# Minibinder design against a Sphingomonas DUF600 family protein

The target was a DUF600 family protein from Sphingomonas, possibly a single domain of it.

Target sequence: MMDFTEAQAQVVRTVAASADVGPWRRLLANVEILEHADDFQVDYICLAVVAGGDDLETRQFQLSDDAQKAVTAFYRQRRDDADETIGGFELAIDPDGRFRFDIDHGEPKRINGVWDEAREGRLDNYLEHYKAELAAHR

Starting minibinder: QRVELTPEERAAVERIKDPEIAERFRRLVEDGRLEELINPSPEGRKEIMEIRNTIRYALGIKRFHRLMLRVQAAQ

Backbone model:
């Protein structure tokens, strides 16, 4: 029996376990979910910020089967227990175990062929945005 | 129906480090099946999503969006 906190924790754990990228400074998973009659469609862009030579770089990673199951379980729990339909979420994980979910309650966009250029552009330039986040923290 | 890659798109695909995903994508192009990136069958959904997110990242949003528009228009 899984409550909302445990469902989130399971997504965090399985996403982090999917990142076979070596030591990392940040994981980002931008996930969209579309329910079909008999299954789910999960679309994701997953990035790791890592040290690359003299500077930081991003590396892409794929979600494992376990991570995708955790994502659909998270969706089901919100649908069933909170009567919420979610289109997806963005998850940021730091090495100290802190994480942030930004949940999208609208319909999924990329899955449905709707391209939000501001959001997708941020993903394309994520390293720049991460560095700006670090600078604001200092 | 059939969508050919531009030279820029082809160059981006050649830079993909995972040769298996690059080959699978080229097969979709050759077979005229790029619409599967938009509407994958249930059987192929998971594999297609891996290809799709790799190609989306390799091309960047502007070029990926243009490619998807061309794919939609060819239907």
């Amino acid at each position: 029996m899984m409550d909302f906190t445990e469902a989130q924790a399971q997504v965090v754990r399985t996403v982090a376990a999917s990142a076979d990228v070596g030591p990392w400074r940040r994981l980002l998973a931008n996930v969209e979910i579309l329910e079909h009659a008999d299954d789910f469609q999960v679309d994701y862009i997953c990035l790791a910020v890592v040290a690359g030579g003299d500077d930081l770089e991003t590396r892409q990673f794929q979600l494992s089967d376990d991570a995708q199951k955790a994502v659909t379980a998270f969706y089901r729990q919100r649908r069933d227990d909170a009567d919420e339909t979610i289109g997806g979420f963005e998850l940021a994980i730091d090495p100290d175990g802190r994480f942030r979910f930004d949940i999208d309650h609208g319909e999924p966009k990329r899955i449905n062929g709707v391209w939000d250029e501001a959001r997708e552009g941020r993903l394309d330039n994520y390293l720049e945005h991460y560095k700006a986040e670090l600078a604001a923290h200092r | 129906q059939r969508v050919e890659l531009t030279p820029e798109e082809r160059a981006a695909v050649e830079r993909i480090k995972d040769p298996e995903i690059a080959e699978r994508f080229r097969r979709l192009v050759e077979d005229g099946r790029l619409e599967e990136l938009i509407n994958p069958s249930p059987e192929g959904r998971k594999e297609i999503m891996e290809i799709r997110n790799t190609i989306r990242y390799a091309l960047g949003i502007k070029r990926f969006h243009r490619l998807m528009l061309r794919v939609q228009a060819a239907q």

All structures and changes in binding described here were computed predictions, not laboratory measurements.

## Helix 4 and the surface around the target's Gln60

The first candidate was Y57F. The binder's Tyr57, in helix 4, lay against the target's Leu47 and Gln60 and hydrogen-bonded to Thr58. With Y57F, predicted binding improved greatly, and this candidate became the incumbent. The new ring rested on the target's Gln60, Phe61 and Gln62. The binder's Arg56 gained hydrogen bonds to the target's Tyr44 backbone and, through its own backbone, to Gln60, which the binder's Ile61 now also touched. Removing the hydroxyl probably freed the ring to settle in a better position.

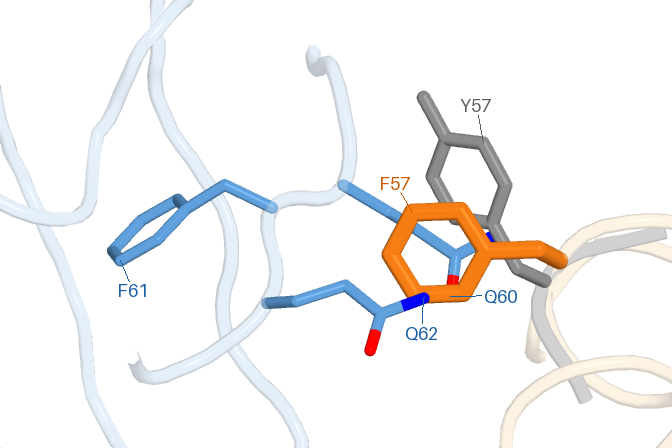
Y57F by the target's Gln60, Phe61 and Gln62, with the old binder overlaid on the new pose, the old side chain gray, the new one orange and target residues blue. Here and below, any dashes link polar atoms that lie close in one sampled model; the text follows the consensus of the predictions, so the two can differ.

N53F replaced the binder's Asn53, one turn earlier, which hydrogen-bonded to the target's Gln62. Per the model, binding moved downward relative to the incumbent. Phe53 leaned on the target's Asp43 and Tyr44, and the binder's Arg56 came close to the like-charged target Arg110. A ring unable to hydrogen-bond probably suited this polar spot poorly.

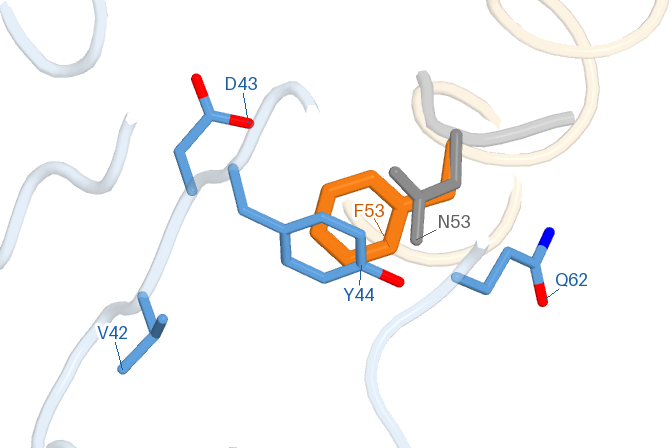
N53F with the target's Val42, Asp43, Tyr44 and Gln62.

F57W enlarged the binder ring that spanned the target's Gln60, Phe61 and Gln62. The prediction was that this edit would severely compromise binding. Trp57 touched only Gln60, and two other contacts disappeared: the binder's Arg56 backbone with the target's Gln60, and its His65 packing with the target's Asp124. The indole may have been too bulky to lie where the phenyl ring had.

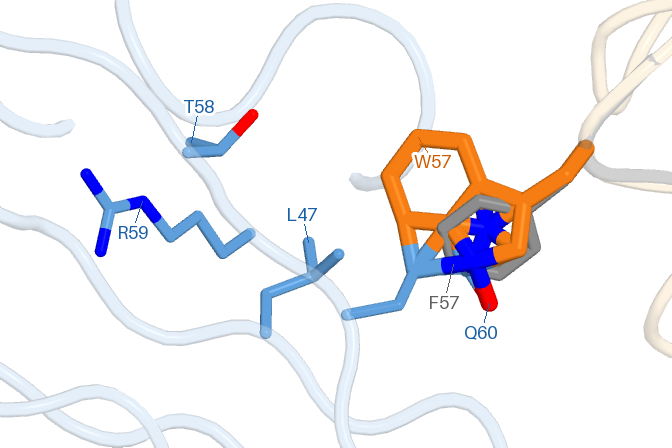
F57W with the target's Leu47, Thr58, Arg59 and Gln60, the old binder overlaid on the new pose.

F57K put a flexible, charged chain in place of the same ring on the target's Gln60 to Gln62. It yielded a binder predicted to grip far less firmly than the incumbent. The model could not place this candidate reliably, so no new contacts could be read. Lysine presumably could not supply the ring's flat, nonpolar face.

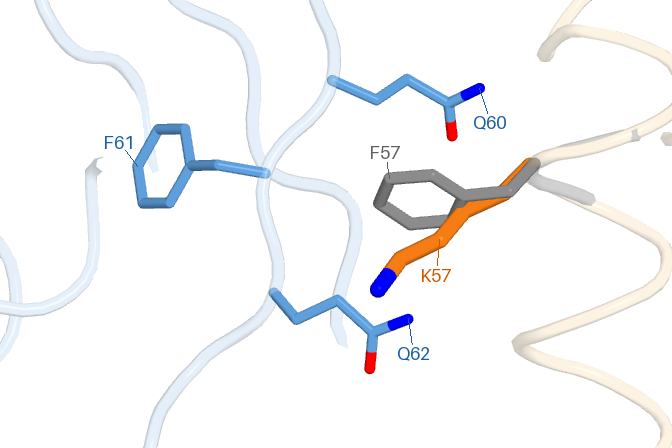
F57K overlaid on the earlier design's pose, with the target's Gln60, Phe61 and Gln62.

## Where helices 4 and 5 met the target's Leu47, Gln60 and Trp115

I61K changed the binder's Ile61, in helix 5, which nestled among the target's Ile45, Leu47, Gln60, Leu123 and Asp124. This candidate was expected to bind far less avidly than the incumbent. Lys61 formed salt bridges with the target's Glu120 and Asp124 and a hydrogen bond to the Glu120 backbone. It kept Ile45 and Leu123 but left Leu47 and Gln60. The new charge pairs apparently could not repay the lost packing in a largely hydrophobic site.

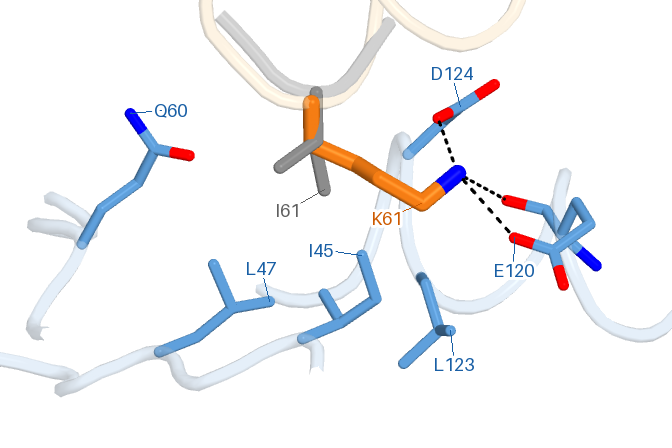
I61K among the target's Ile45, Leu47, Gln60, Glu120, Leu123 and Asp124.

M68L altered the binder's Met68, which rested on the target's Trp115. In the modelled complex, it was a strongly affinity-reducing change. Leu68 still touched Trp115, but contacts were rearranged elsewhere. The binder's Arg45 traded the target's His36 for Leu34, its Ile61 left the target's Leu123, and its Ile38 gained a backbone hydrogen bond with the target's Gly113. Branched leucine may have fitted the indole less well than flexible methionine, though the local contacts did not show this.

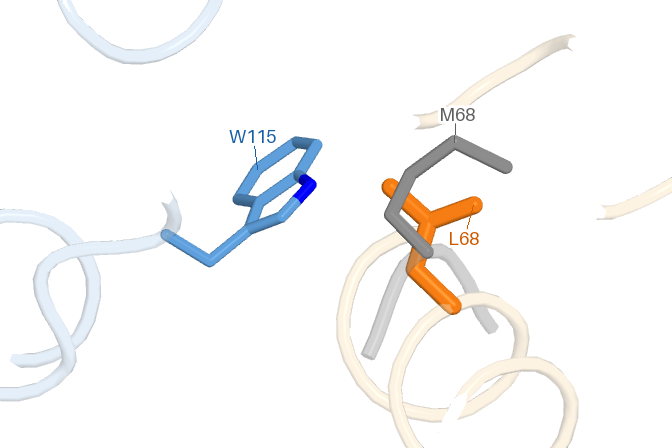
M68L beside the target's Trp115.

I61P returned to the binder's isoleucine amid the target's Ile45, Leu47 and Leu123. With I61P, predicted binding weakened sharply, and no trustworthy pose emerged. Proline offers less nonpolar reach and lacks a backbone NH, so it may have disturbed both the packing and helix 5.

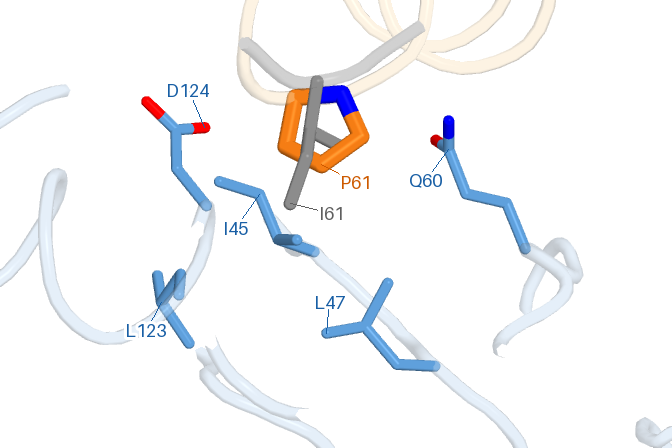
I61P with the target's Ile45, Leu47, Gln60, Leu123 and Asp124.

F57S exchanged the binder's ring on the target's Gln60, Phe61 and Gln62 for a small polar group. Per the model, binding moved steeply downward from the incumbent. Ser57 only grazed Gln60. The binder's Ile61 also lost the target's Leu47, and its Arg56 lost the backbone bond to Gln60. Serine was probably too small to cover this surface or support its neighbors.

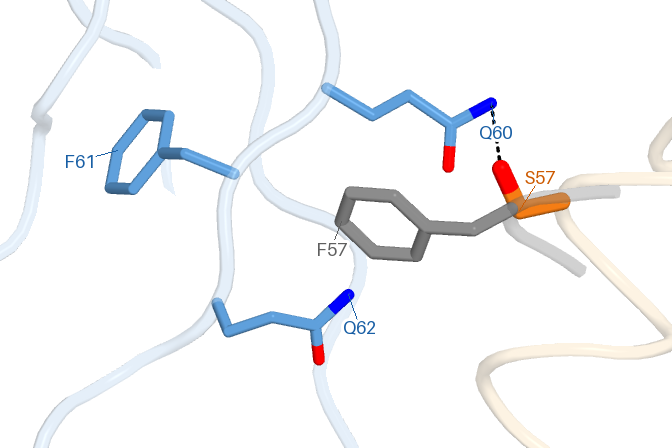
F57S with the target's Gln60, Phe61 and Gln62.

F64Y added a hydroxyl to the binder's Phe64, another helix 5 residue against the target's Trp115. If it were made, the model suggested, binding would be badly compromised. Tyr64 stayed on Trp115, but the binder shifted. Its Arg56 lost the hydrogen bonds to the target's Tyr44 and Gln60, and its Ile38 left the target's Gly113. The hydroxyl may have found no room in the earlier arrangement.

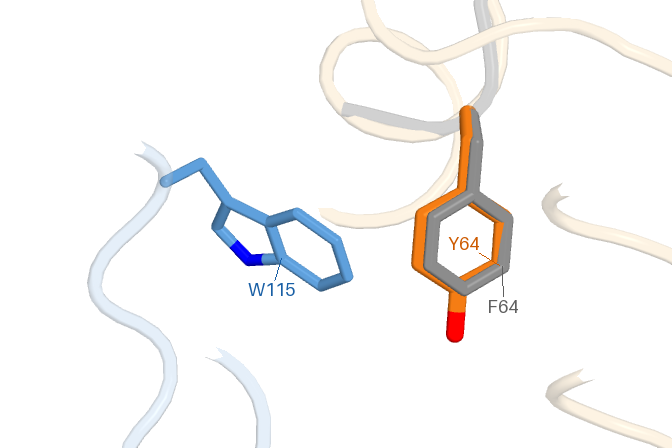
F64Y beside the target's Trp115, the old binder overlaid on the new pose.

F64I swapped that same binder ring on the target's Trp115 for a branched aliphatic group. It yielded a binder expected to hold the target much less firmly than the incumbent. Ile64 still reached Trp115, yet the pose again moved and the same Arg56 and Ile38 contacts vanished. A new salt bridge from the binder's Lys46 to the target's Asp65 did not compensate. Together, the two edits suggested that phenylalanine's exact shape helped set how the binder sat.

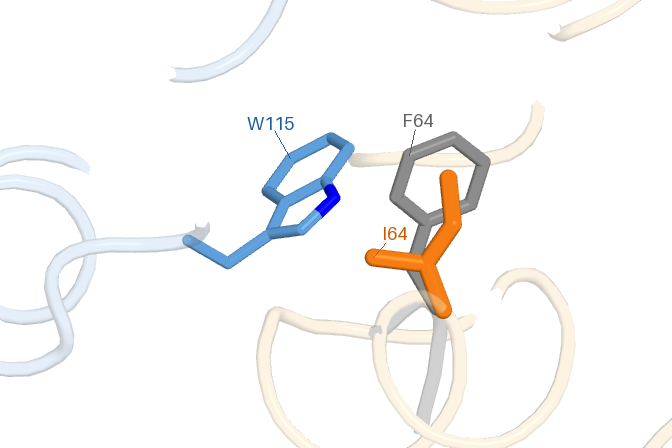
F64I beside the target's Trp115, the old binder overlaid on the new pose.

F57R placed arginine where the binder's Phe57 covered the target's Gln60 to Gln62. This candidate was predicted to bind far less avidly than the incumbent, and its placement was too uncertain to interpret. Arginine's flat tip was apparently no substitute for an uncharged phenyl ring.

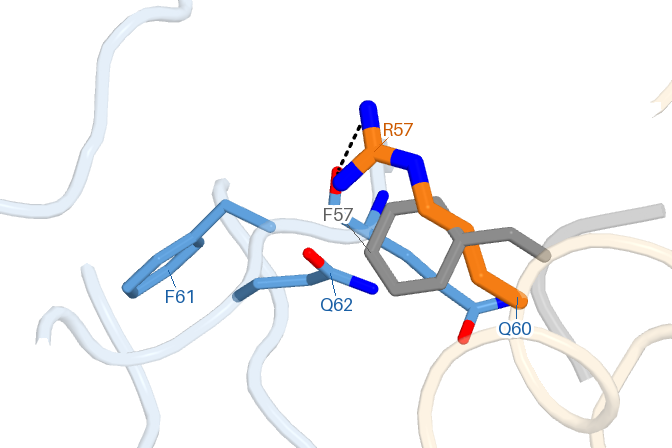
F57R with the target's Gln60, Phe61 and Gln62.

## Helix 5 along the target's Gly113 to Asp124

Q72N shortened the binder's Gln72, which lightly brushed the target's Gly113, Val114 and Trp115. It was computed to be a strongly affinity-reducing change. Asn72 kept only a faint contact with Gly113. Farther away, the binder's His65 lost its hydrogen bond to the target's Asp124, and its Arg56 and Ile61 lost contacts with the target's Gln60. Shorter reach may have mattered, but such light original contacts did not explain so large a drop.

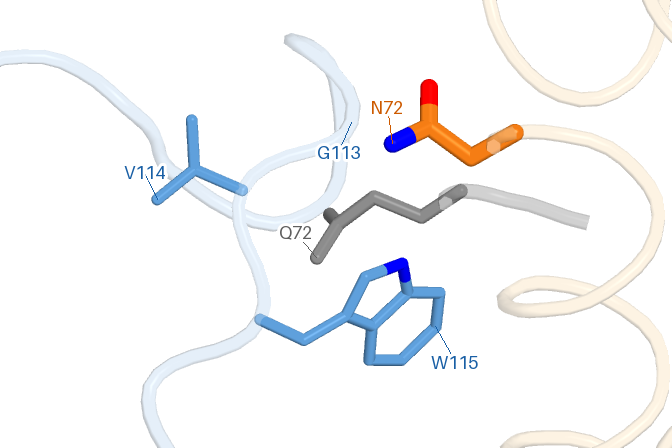
Q72N with the target's Gly113, Val114 and Trp115.

H65R replaced the binder's His65, which lay against the target's Trp115, Glu120 and Asp124 and hydrogen-bonded to Asp124. With H65R, predicted binding improved greatly, and the edit joined Y57F in the incumbent. Arg65 kept the packing on Trp115 and Glu120 and formed salt bridges with both acids. Its long chain and positive tip probably suited an indole flanked by carboxylates. The binder's Arg45 also paired with the target's Asp39, and its Asn53 bonded to the target's Val42 backbone. The gain came even though the binder's Arg56 lost its bond to Gln60 and approached the target's Arg110, so neither feature alone could account for the earlier setbacks.

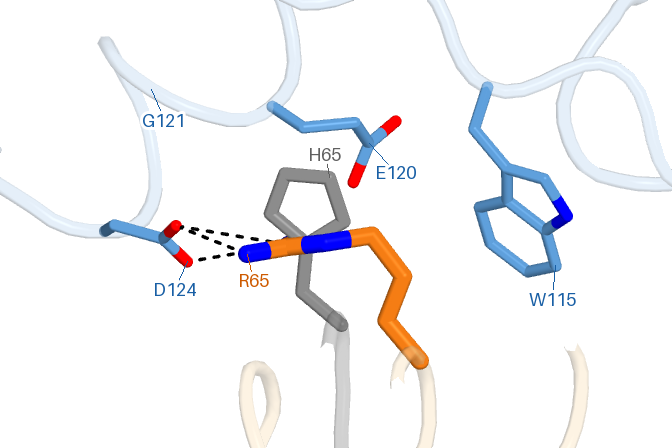
H65R with the target's Trp115, Glu120, Gly121 and Asp124.

Q72E put a negative charge on the binder's Gln72, which in the new incumbent touched the target's Gly113 and hydrogen-bonded to its backbone and to Trp115. Per the model, binding moved downward. Glu72 kept the Gly113 packing and the Trp115 bond but lost the backbone bond. Glutamate lacks the amide's hydrogen-bond donor, which was the likely cause.

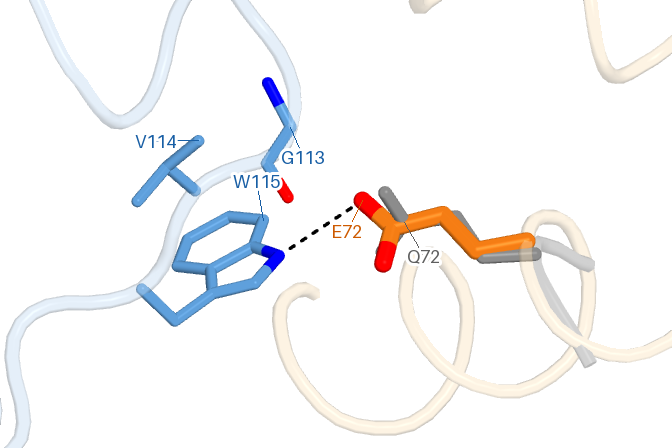
Q72E with the target's Gly113, Val114 and Trp115.

## The target's Val42 to Tyr44 strand and its Asp124

N53H changed the binder's Asn53, which by then hydrogen-bonded to the target's Val42 backbone and rested on Tyr44. If this edit were made, the model indicated, binding would be improved, and it was carried into the incumbent. His53 stayed on Tyr44 and bonded to the backbones of both Val42 and Tyr44. The binder's Arg56 regained its backbone bond to the target's Gln60, while its Phe57 left the target's Phe61. Histidine probably suited the strand because it offered a ring together with hydrogen-bonding nitrogens, which phenylalanine, tried on an earlier incumbent, lacked.

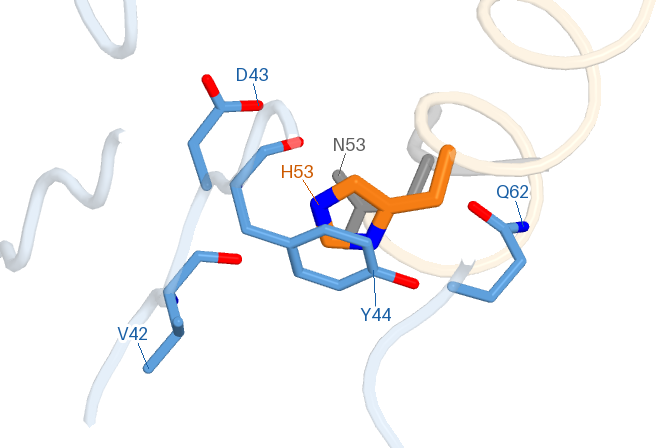
N53H with the target's Val42, Asp43, Tyr44 and Gln62.

K62Q neutralized the binder's Lys62, in helix 5, which lay against the target's Asp124. It yielded a binder predicted to grip far less firmly than the incumbent. Gln62 on the binder still touched Asp124, but the binder's Arg65 lost its salt bridge to the target's Glu120. The binder's Arg52 and His53 also lost bonds to the target's Arg110 and Tyr44 backbones, respectively. Lysine's charge may have helped hold the helix against this acidic patch, even without a salt bridge of its own.

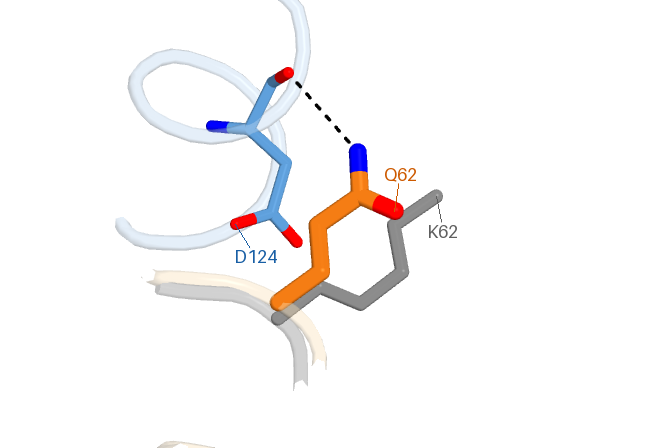
K62Q beside the target's Asp124.

## What the predictions favored

The best design was N53H/Y57F/H65R. It was predicted to bind far better than the starting minibinder, with a confidently modelled interface.

Final sequence: QRVELTPEERAAVERIKDPEIAERFRRLVEDGRLEELINPSPEGRKEIMEIRHTIRFALGIKRFRRLMLRVQAAQ

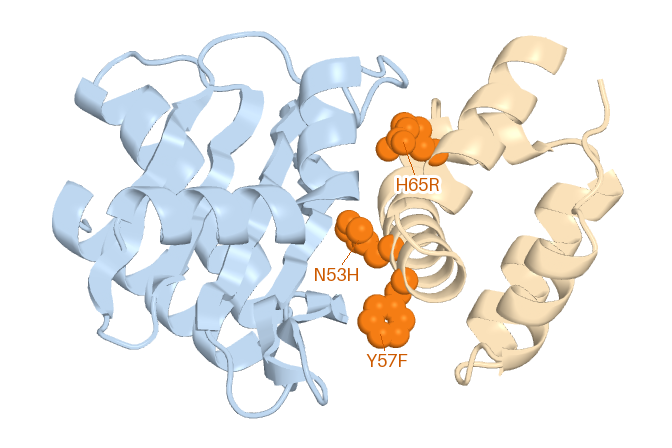
The final complex, with the target pale blue, the binder pale orange and the side chains that differ from the start as orange spheres.

On helix 4, the predictions favored phenylalanine at binder position 57, over the target's Gln60 and Gln62, and a polar ring, histidine, at 53 to bond with the target's strand backbone. The binder's Arg45, Met49, Arg52 and Arg56 completed this side, with the arginines pairing with the target's Asp39 and Asp43, but these positions were never varied.

On helix 5, they favored hydrophobic isoleucine at 61 against the target's Ile45 and Leu47, and positive residues, Lys62 and Arg65, facing the target's acidic Glu120 and Asp124. Near the target's Trp115 they favored keeping the binder's Phe64 and Met68, along with a full-length neutral amide at 72 to reach Gly113.

They argued against a hydroxyl, a charge or a much larger or smaller side chain at 57, a purely nonpolar ring at 53, lysine or proline at 61, and removal of the charge at 62. Even the conservative-looking swaps tried at 64, 68 and 72 were disfavored. Positive charge was favored beside the target's acids only where it left the hydrophobic packing largely intact.